Mutational analysis of a nanobody modeled against DsrE

The starting design is a 125-residue nanobody that rests all three of its CDR loops on the target, the sulfur reduction protein DsrE from Bacillota. All complexes described here are models, and every binding outcome is a prediction drawn from them rather than a measurement.

Target sequence: MRRYQVLFHINETAKWTALLSNVSNLLGDLAEEGIAIEVVANGPAVIGYLPGEGEVEALAAMAALAERQVDFVACGNSLRARQIQPTALPDWVRVVPAAITELVKGQAKGYIYIKL

Starting nanobody sequence: QVQLVESGGGLVQAGGSLRLSCAASGRTFSIYNFGWFRQAPGKEREFVAAIEAKFGDTYYADSVKGRFTISRDNAKNTVYLQMNSLKPEDTAVYYCAASRVESDIVGGPSAYSYWGQGTQVTVSS

Residues are numbered sequentially along each chain, without an antibody numbering scheme. CDR3 runs along a target strand, with binder Arg100 and Glu102 forming backbone hydrogen bonds to target Val95. CDR1 lies beside target Asp91 and Trp92, while CDR2 reaches target Tyr111 and the helix bearing Lys105. Each variant is made from, and compared with, the best design so far, called the template.

1. Glu102→Arg reverses a charge in CDR3. Besides its backbone bond to target Val95, the binder glutamate lies against Pro97 and pairs with Lys105, although the target's own Glu102 is close by. The mutation is predicted to be very harmful. No reliable binding mode emerges, plausibly because arginine replaces the attraction to Lys105 with repulsion.

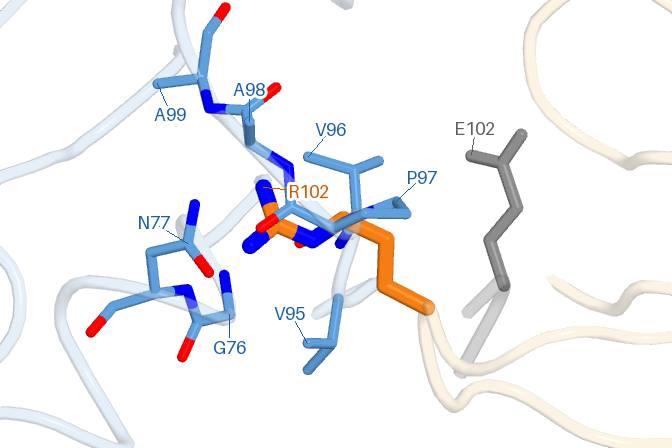
Glu102→Arg, laid onto the starting pose near target Val95, Val96 and Pro97, with the old side chain gray, the new one orange and target residues blue. Dashes in these pictures mark polar contacts in a single prediction; some don't hold up in repeat predictions, and the text doesn't count them.

2. Arg27→Phe in CDR1 is combined with Ser103→Thr in CDR3. The arginine forms salt bridges with target Glu67 and Asp91, and the serine grazes Pro97. Together the mutations are predicted to destabilize the complex. Phe27 finds no lasting contact, and Thr103 only brushes target Arg80 and Pro97. The lost salt bridges are the likelier cause, though the two mutations are not separated.

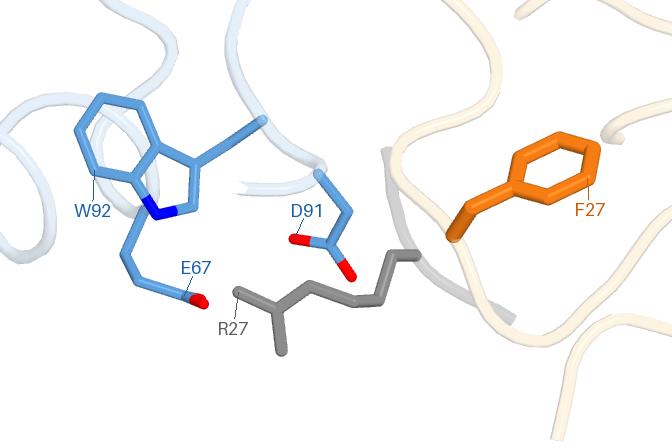
Arg27→Phe beside target Glu67, Asp91 and Trp92.

3. Gly108→Ser and Ser113→Asn alter two CDR3 residues that have no consistent contact with the target. The pair is predicted to be helpful, and this variant becomes the template. Neither new residue engages the target, but binder Asp104 now rests against target Pro97. An indirect adjustment of the loop could account for the gain, which cannot be assigned to either mutation alone.

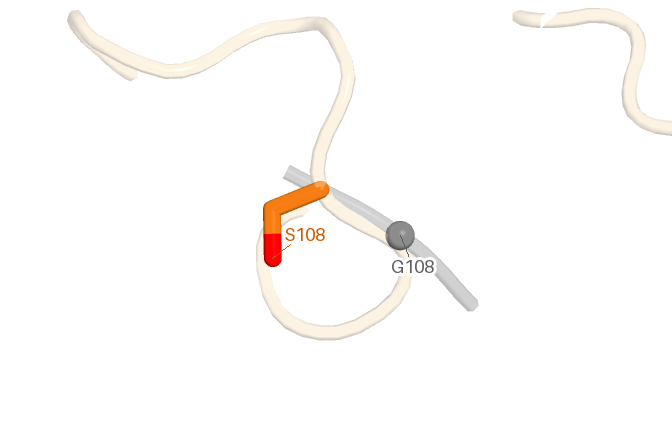
Gly108→Ser, with no target residue near enough to be drawn.

4. Asp104→Arg reverses the charge of the CDR3 residue now touching target Pro97. The change is predicted to stabilize the complex and is carried forward in the template. Arg104 keeps the proline contact and sits near the like-charged target Arg80. Its longer side chain may cover the proline ring better, but the contacts do not clearly explain the improvement.

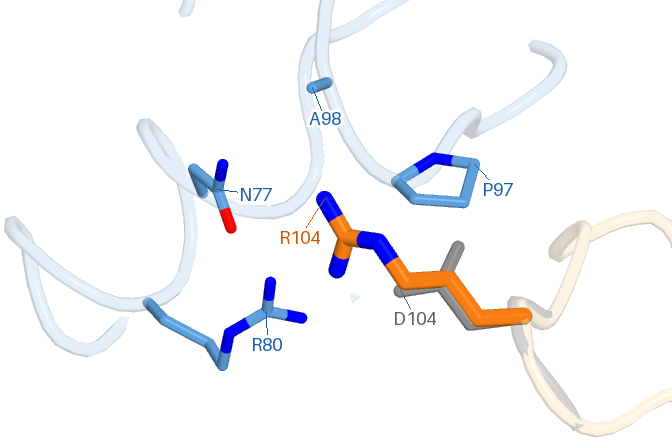
Asp104→Arg with target Asn77, Arg80, Pro97 and Ala98.

5. Lys54→Leu in CDR2 accompanies Arg100→Tyr in CDR3. The lysine forms salt bridges with target Glu38 and Asp71, hydrogen-bonds to Tyr111 and lies against Arg94. The arginine touches target Asp91 and donates hydrogen bonds to the backbone of Pro86, Leu89, Pro90 and Val93. This variant is predicted to be strongly destabilizing, and it cannot be placed on the target with confidence. Leucine cannot pair with acids, and tyrosine cannot reproduce arginine's array of donors, so either loss could be responsible.

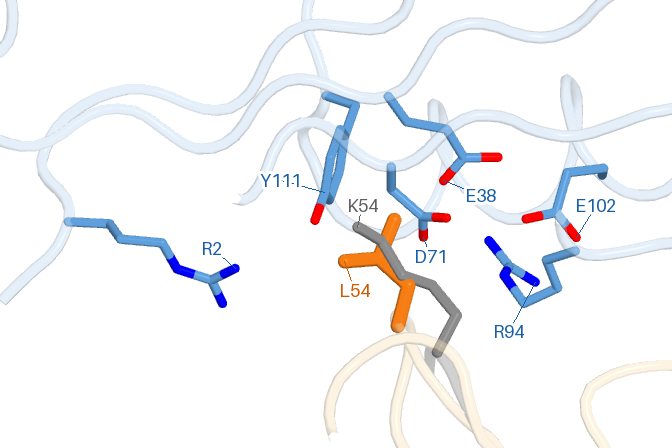
Lys54→Leu among target Glu38, Asp71, Arg94 and Tyr111.

6. Ile31→Glu in CDR1 is paired with Ser103→Asn in CDR3. The isoleucine nestles against target Trp92 and Arg94, whereas the serine has only marginal contact with Pro97. The prediction is that the combination does severe harm. The model yields no dependable arrangement of the two proteins. A carboxylate may be poorly suited to the nonpolar contact with Trp92, particularly near target Asp71, but a contribution from Asn103 cannot be excluded.

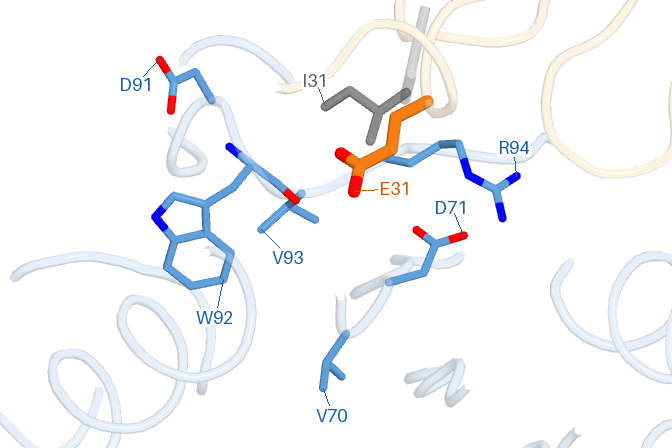
Ile31→Glu near target Asp71, Trp92 and Arg94.

7. Asp57→Glu lengthens a CDR2 side chain that just reaches target Lys105, and Arg100→Gly removes the CDR3 side chain that binds the backbone from target Pro86 to Val93. A large destabilization of the complex is predicted. Gly100 retains only the main-chain bond to target Val95, and Glu57 makes no persistent contact. Loss of the arginine's hydrogen bonds probably dominates, although the variant does not isolate it.

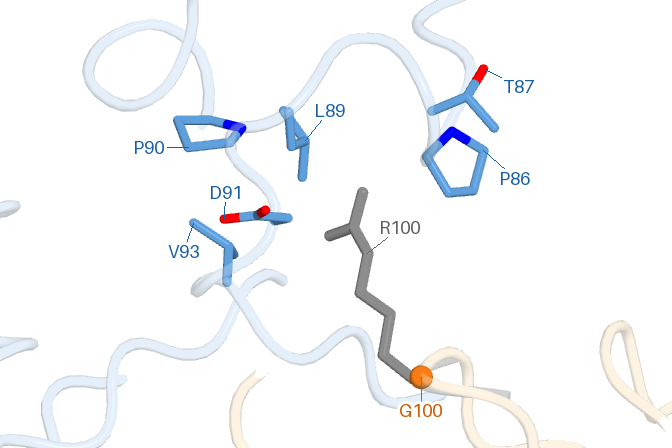
Arg100→Gly beside target Pro86, Leu89, Pro90, Asp91 and Val93.

8. Val101→Phe enlarges a CDR3 residue seated against target Pro86 and Val95. This mutation is predicted to be harmful. The ring keeps both contacts and adds target Thr87, while binder Asp57 pairs with Lys105 and binder Glu102 reaches Val96. However, binder Arg100 loses its hydrogen bond to Pro86, Lys54 loses its bond to Tyr111, and Thr28 leaves Trp92. The extra bulk appears to shift the nanobody, costing more than the new contacts provide.

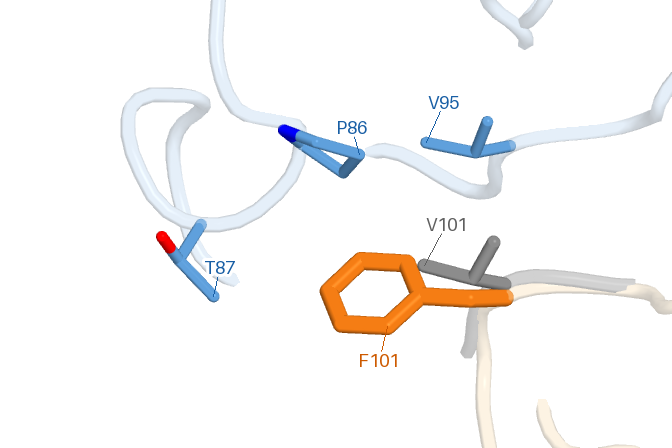
Val101→Phe against target Pro86, Thr87 and Val95.

9. Phe55→Met in CDR2 is introduced with Ser103→Gly in CDR3. The phenyl ring lies across target Glu102, Lys105, Gly106, Lys109 and Tyr111, and the serine skims Pro97. The two mutations are predicted to destabilize the complex markedly. Met55 covers the same patch except Lys105 and adds a backbone hydrogen bond to Lys109, while Gly103 still skims Pro97. Binder Asp57 gains salt bridges to both target lysines, and Arg104 bonds to target Asn77. Yet binder Lys54 loses its salt bridge to Glu38 and its hydrogen bond to Tyr111, and Thr28 parts from Trp92. A flexible methionine may seat CDR2 less well than a flat ring, though the glycine could also loosen CDR3.

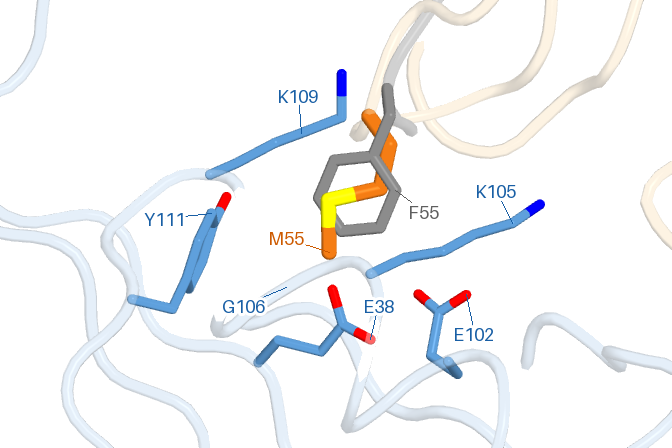
Phe55→Met with target Glu102, Lys105, Gly106, Lys109 and Tyr111.

10. Ile31→Lys places a positive charge at the CDR1 position that contacts target Trp92 and Arg94. The substitution is predicted to be harmful. Lys31 preserves both contacts and adds a salt bridge to target Asp71, and binder Thr28 now touches Asp91. The cost of partly burying a charge beside Arg94 may outweigh the new pair. Together with variant 6, this suggests that the site prefers a nonpolar side chain to either charge.

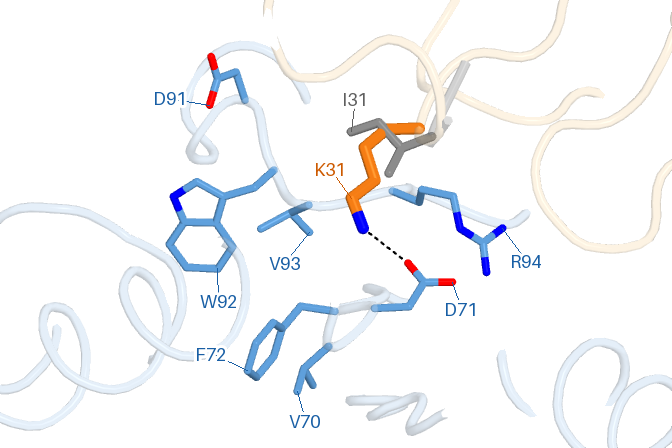
Ile31→Lys near target Asp71, Trp92 and Arg94.

11. Thr28→Ile in CDR1 is combined with Glu102→Ile in CDR3. The threonine leans on target Trp92, and the glutamate contacts Val95 and Pro97 while pairing with Lys105. This variant is predicted to be highly harmful. Ile28 stays on Trp92, and Ile102 keeps the Val95 backbone bond and touches Val96 and Pro97. Its salt bridge is gone, however, and a new one from binder Asp57 to Lys105 apparently does not compensate. As in variant 1, the result points to a need for the acid at position 102.

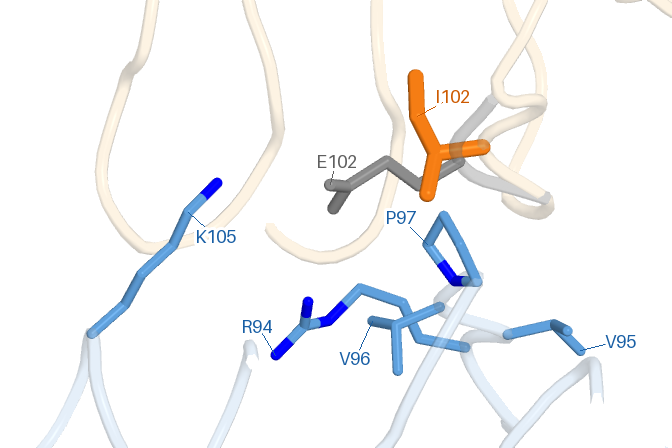
Glu102→Ile beside target Val95, Val96, Pro97 and Lys105.

12. Thr28→Met gives a longer, less polar side chain to the CDR1 residue that rests on target Trp92. The mutation is predicted to be harmless, with no clear benefit, so the template is retained. Met28 makes the same tryptophan contact, suggesting that the extra length finds little additional surface to use.

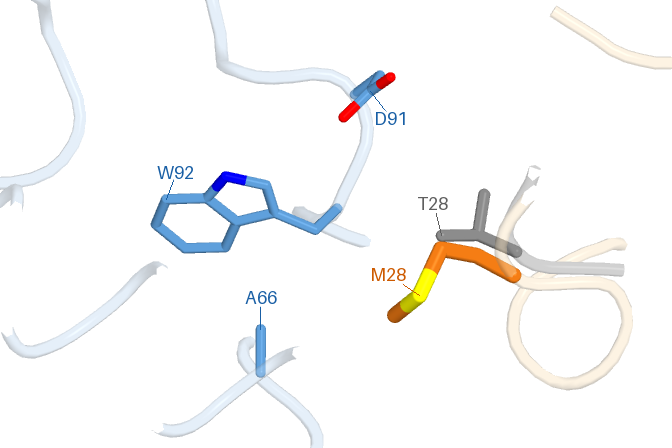
Thr28→Met with target Ala66, Asp91 and Trp92.

13. Lys54→Pro replaces the CDR2 residue that engages target Glu38, Asp71, Arg94 and Tyr111. The complex is predicted to be greatly destabilized. Pro54 touches only Arg94, and binder Asp57 picks up a salt bridge to target Lys109. The lysine's lost salt bridges and hydrogen bond are a likely explanation, consistent with variant 5, although proline may also distort the loop.

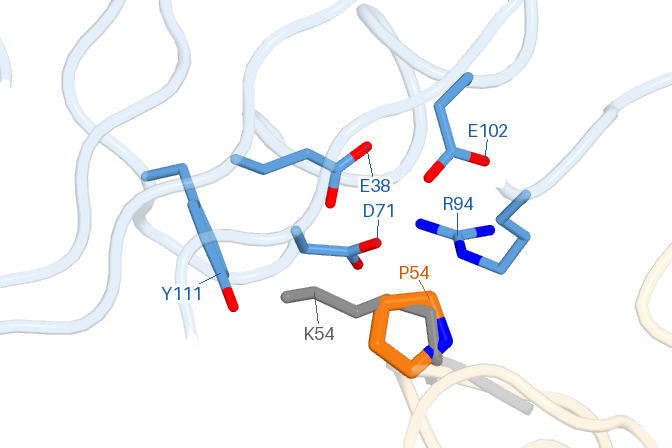
Lys54→Pro among target Glu38, Asp71, Arg94 and Tyr111.

14. Phe55→Asn substitutes a small amide for the CDR2 ring that spans target Tyr111 and the helix around Gly106. On its own, this mutation is predicted to be severely harmful. The model no longer settles on a credible binding mode. Asparagine probably cannot cover the broad surface that phenylalanine occupies, in keeping with the poor result for the methionine-containing variant.

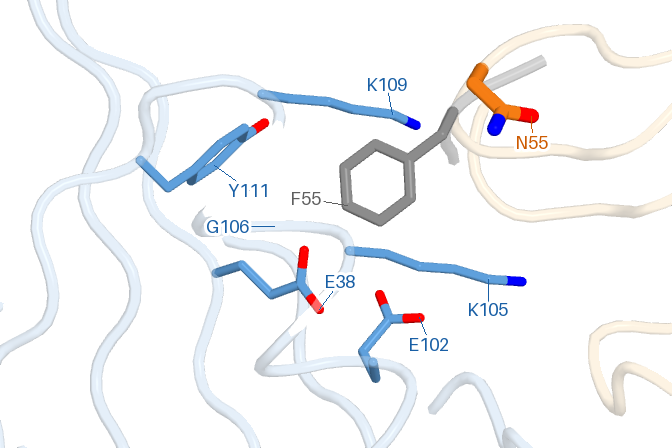
Phe55→Asn facing target Lys105, Gly106, Lys109 and Tyr111.

15. Thr28→Ile revisits the CDR1 contact with target Trp92, now without a second mutation. The change is predicted to be neutral, and the template stands. Ile28 lies on the tryptophan much as threonine does. The large predicted loss in variant 11 is therefore most likely due to Glu102→Ile.

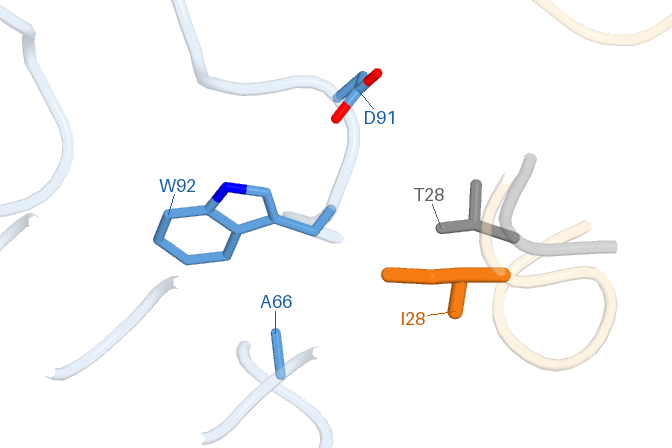
Thr28→Ile with target Ala66, Asp91 and Trp92.

The best design is variant 4, which carries Asp104→Arg, Gly108→Ser and Ser113→Asn. It is predicted to bind far better than the starting design, with moderate confidence in the modeled interface.

Final nanobody sequence: QVQLVESGGGLVQAGGSLRLSCAASGRTFSIYNFGWFRQAPGKEREFVAAIEAKFGDTYYADSVKGRFTISRDNAKNTVYLQMNSLKPEDTAVYYCAASRVESRIVGSPSAYNYWGQGTQVTVSS

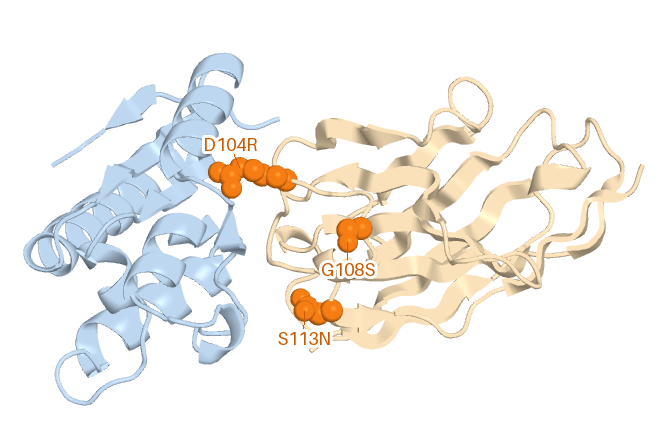
The final complex, with the target pale blue, the binder pale orange and side chains that differ from the start shown as orange spheres.

The predictions favor a binder that preserves the interactions of CDR2 and the first part of CDR3. In CDR2, position 54 needs a long, positive side chain for target Glu38 and Asp71, and position 55 an aromatic ring for the patch around Gly106 and Tyr111. In CDR3, they favor a compact nonpolar residue at 101 and an acid at 102 facing target Lys105. Arginine at 100, bonded to the target backbone, also appears important, although it is changed only in paired mutations. In CDR1, isoleucine suits position 31, arginine at 27 probably helps through target Glu67, and position 28 accepts threonine, methionine or isoleucine.

The predicted gains come from farther along CDR3, with arginine at 104 and the Ser108 and Asn113 pair. The changes to avoid are charge at 31, aromatic bulk at 101, and removal of the charges at 54 and 102 or the ring at 55. In these models, new contacts elsewhere do not make up for disturbing those positions.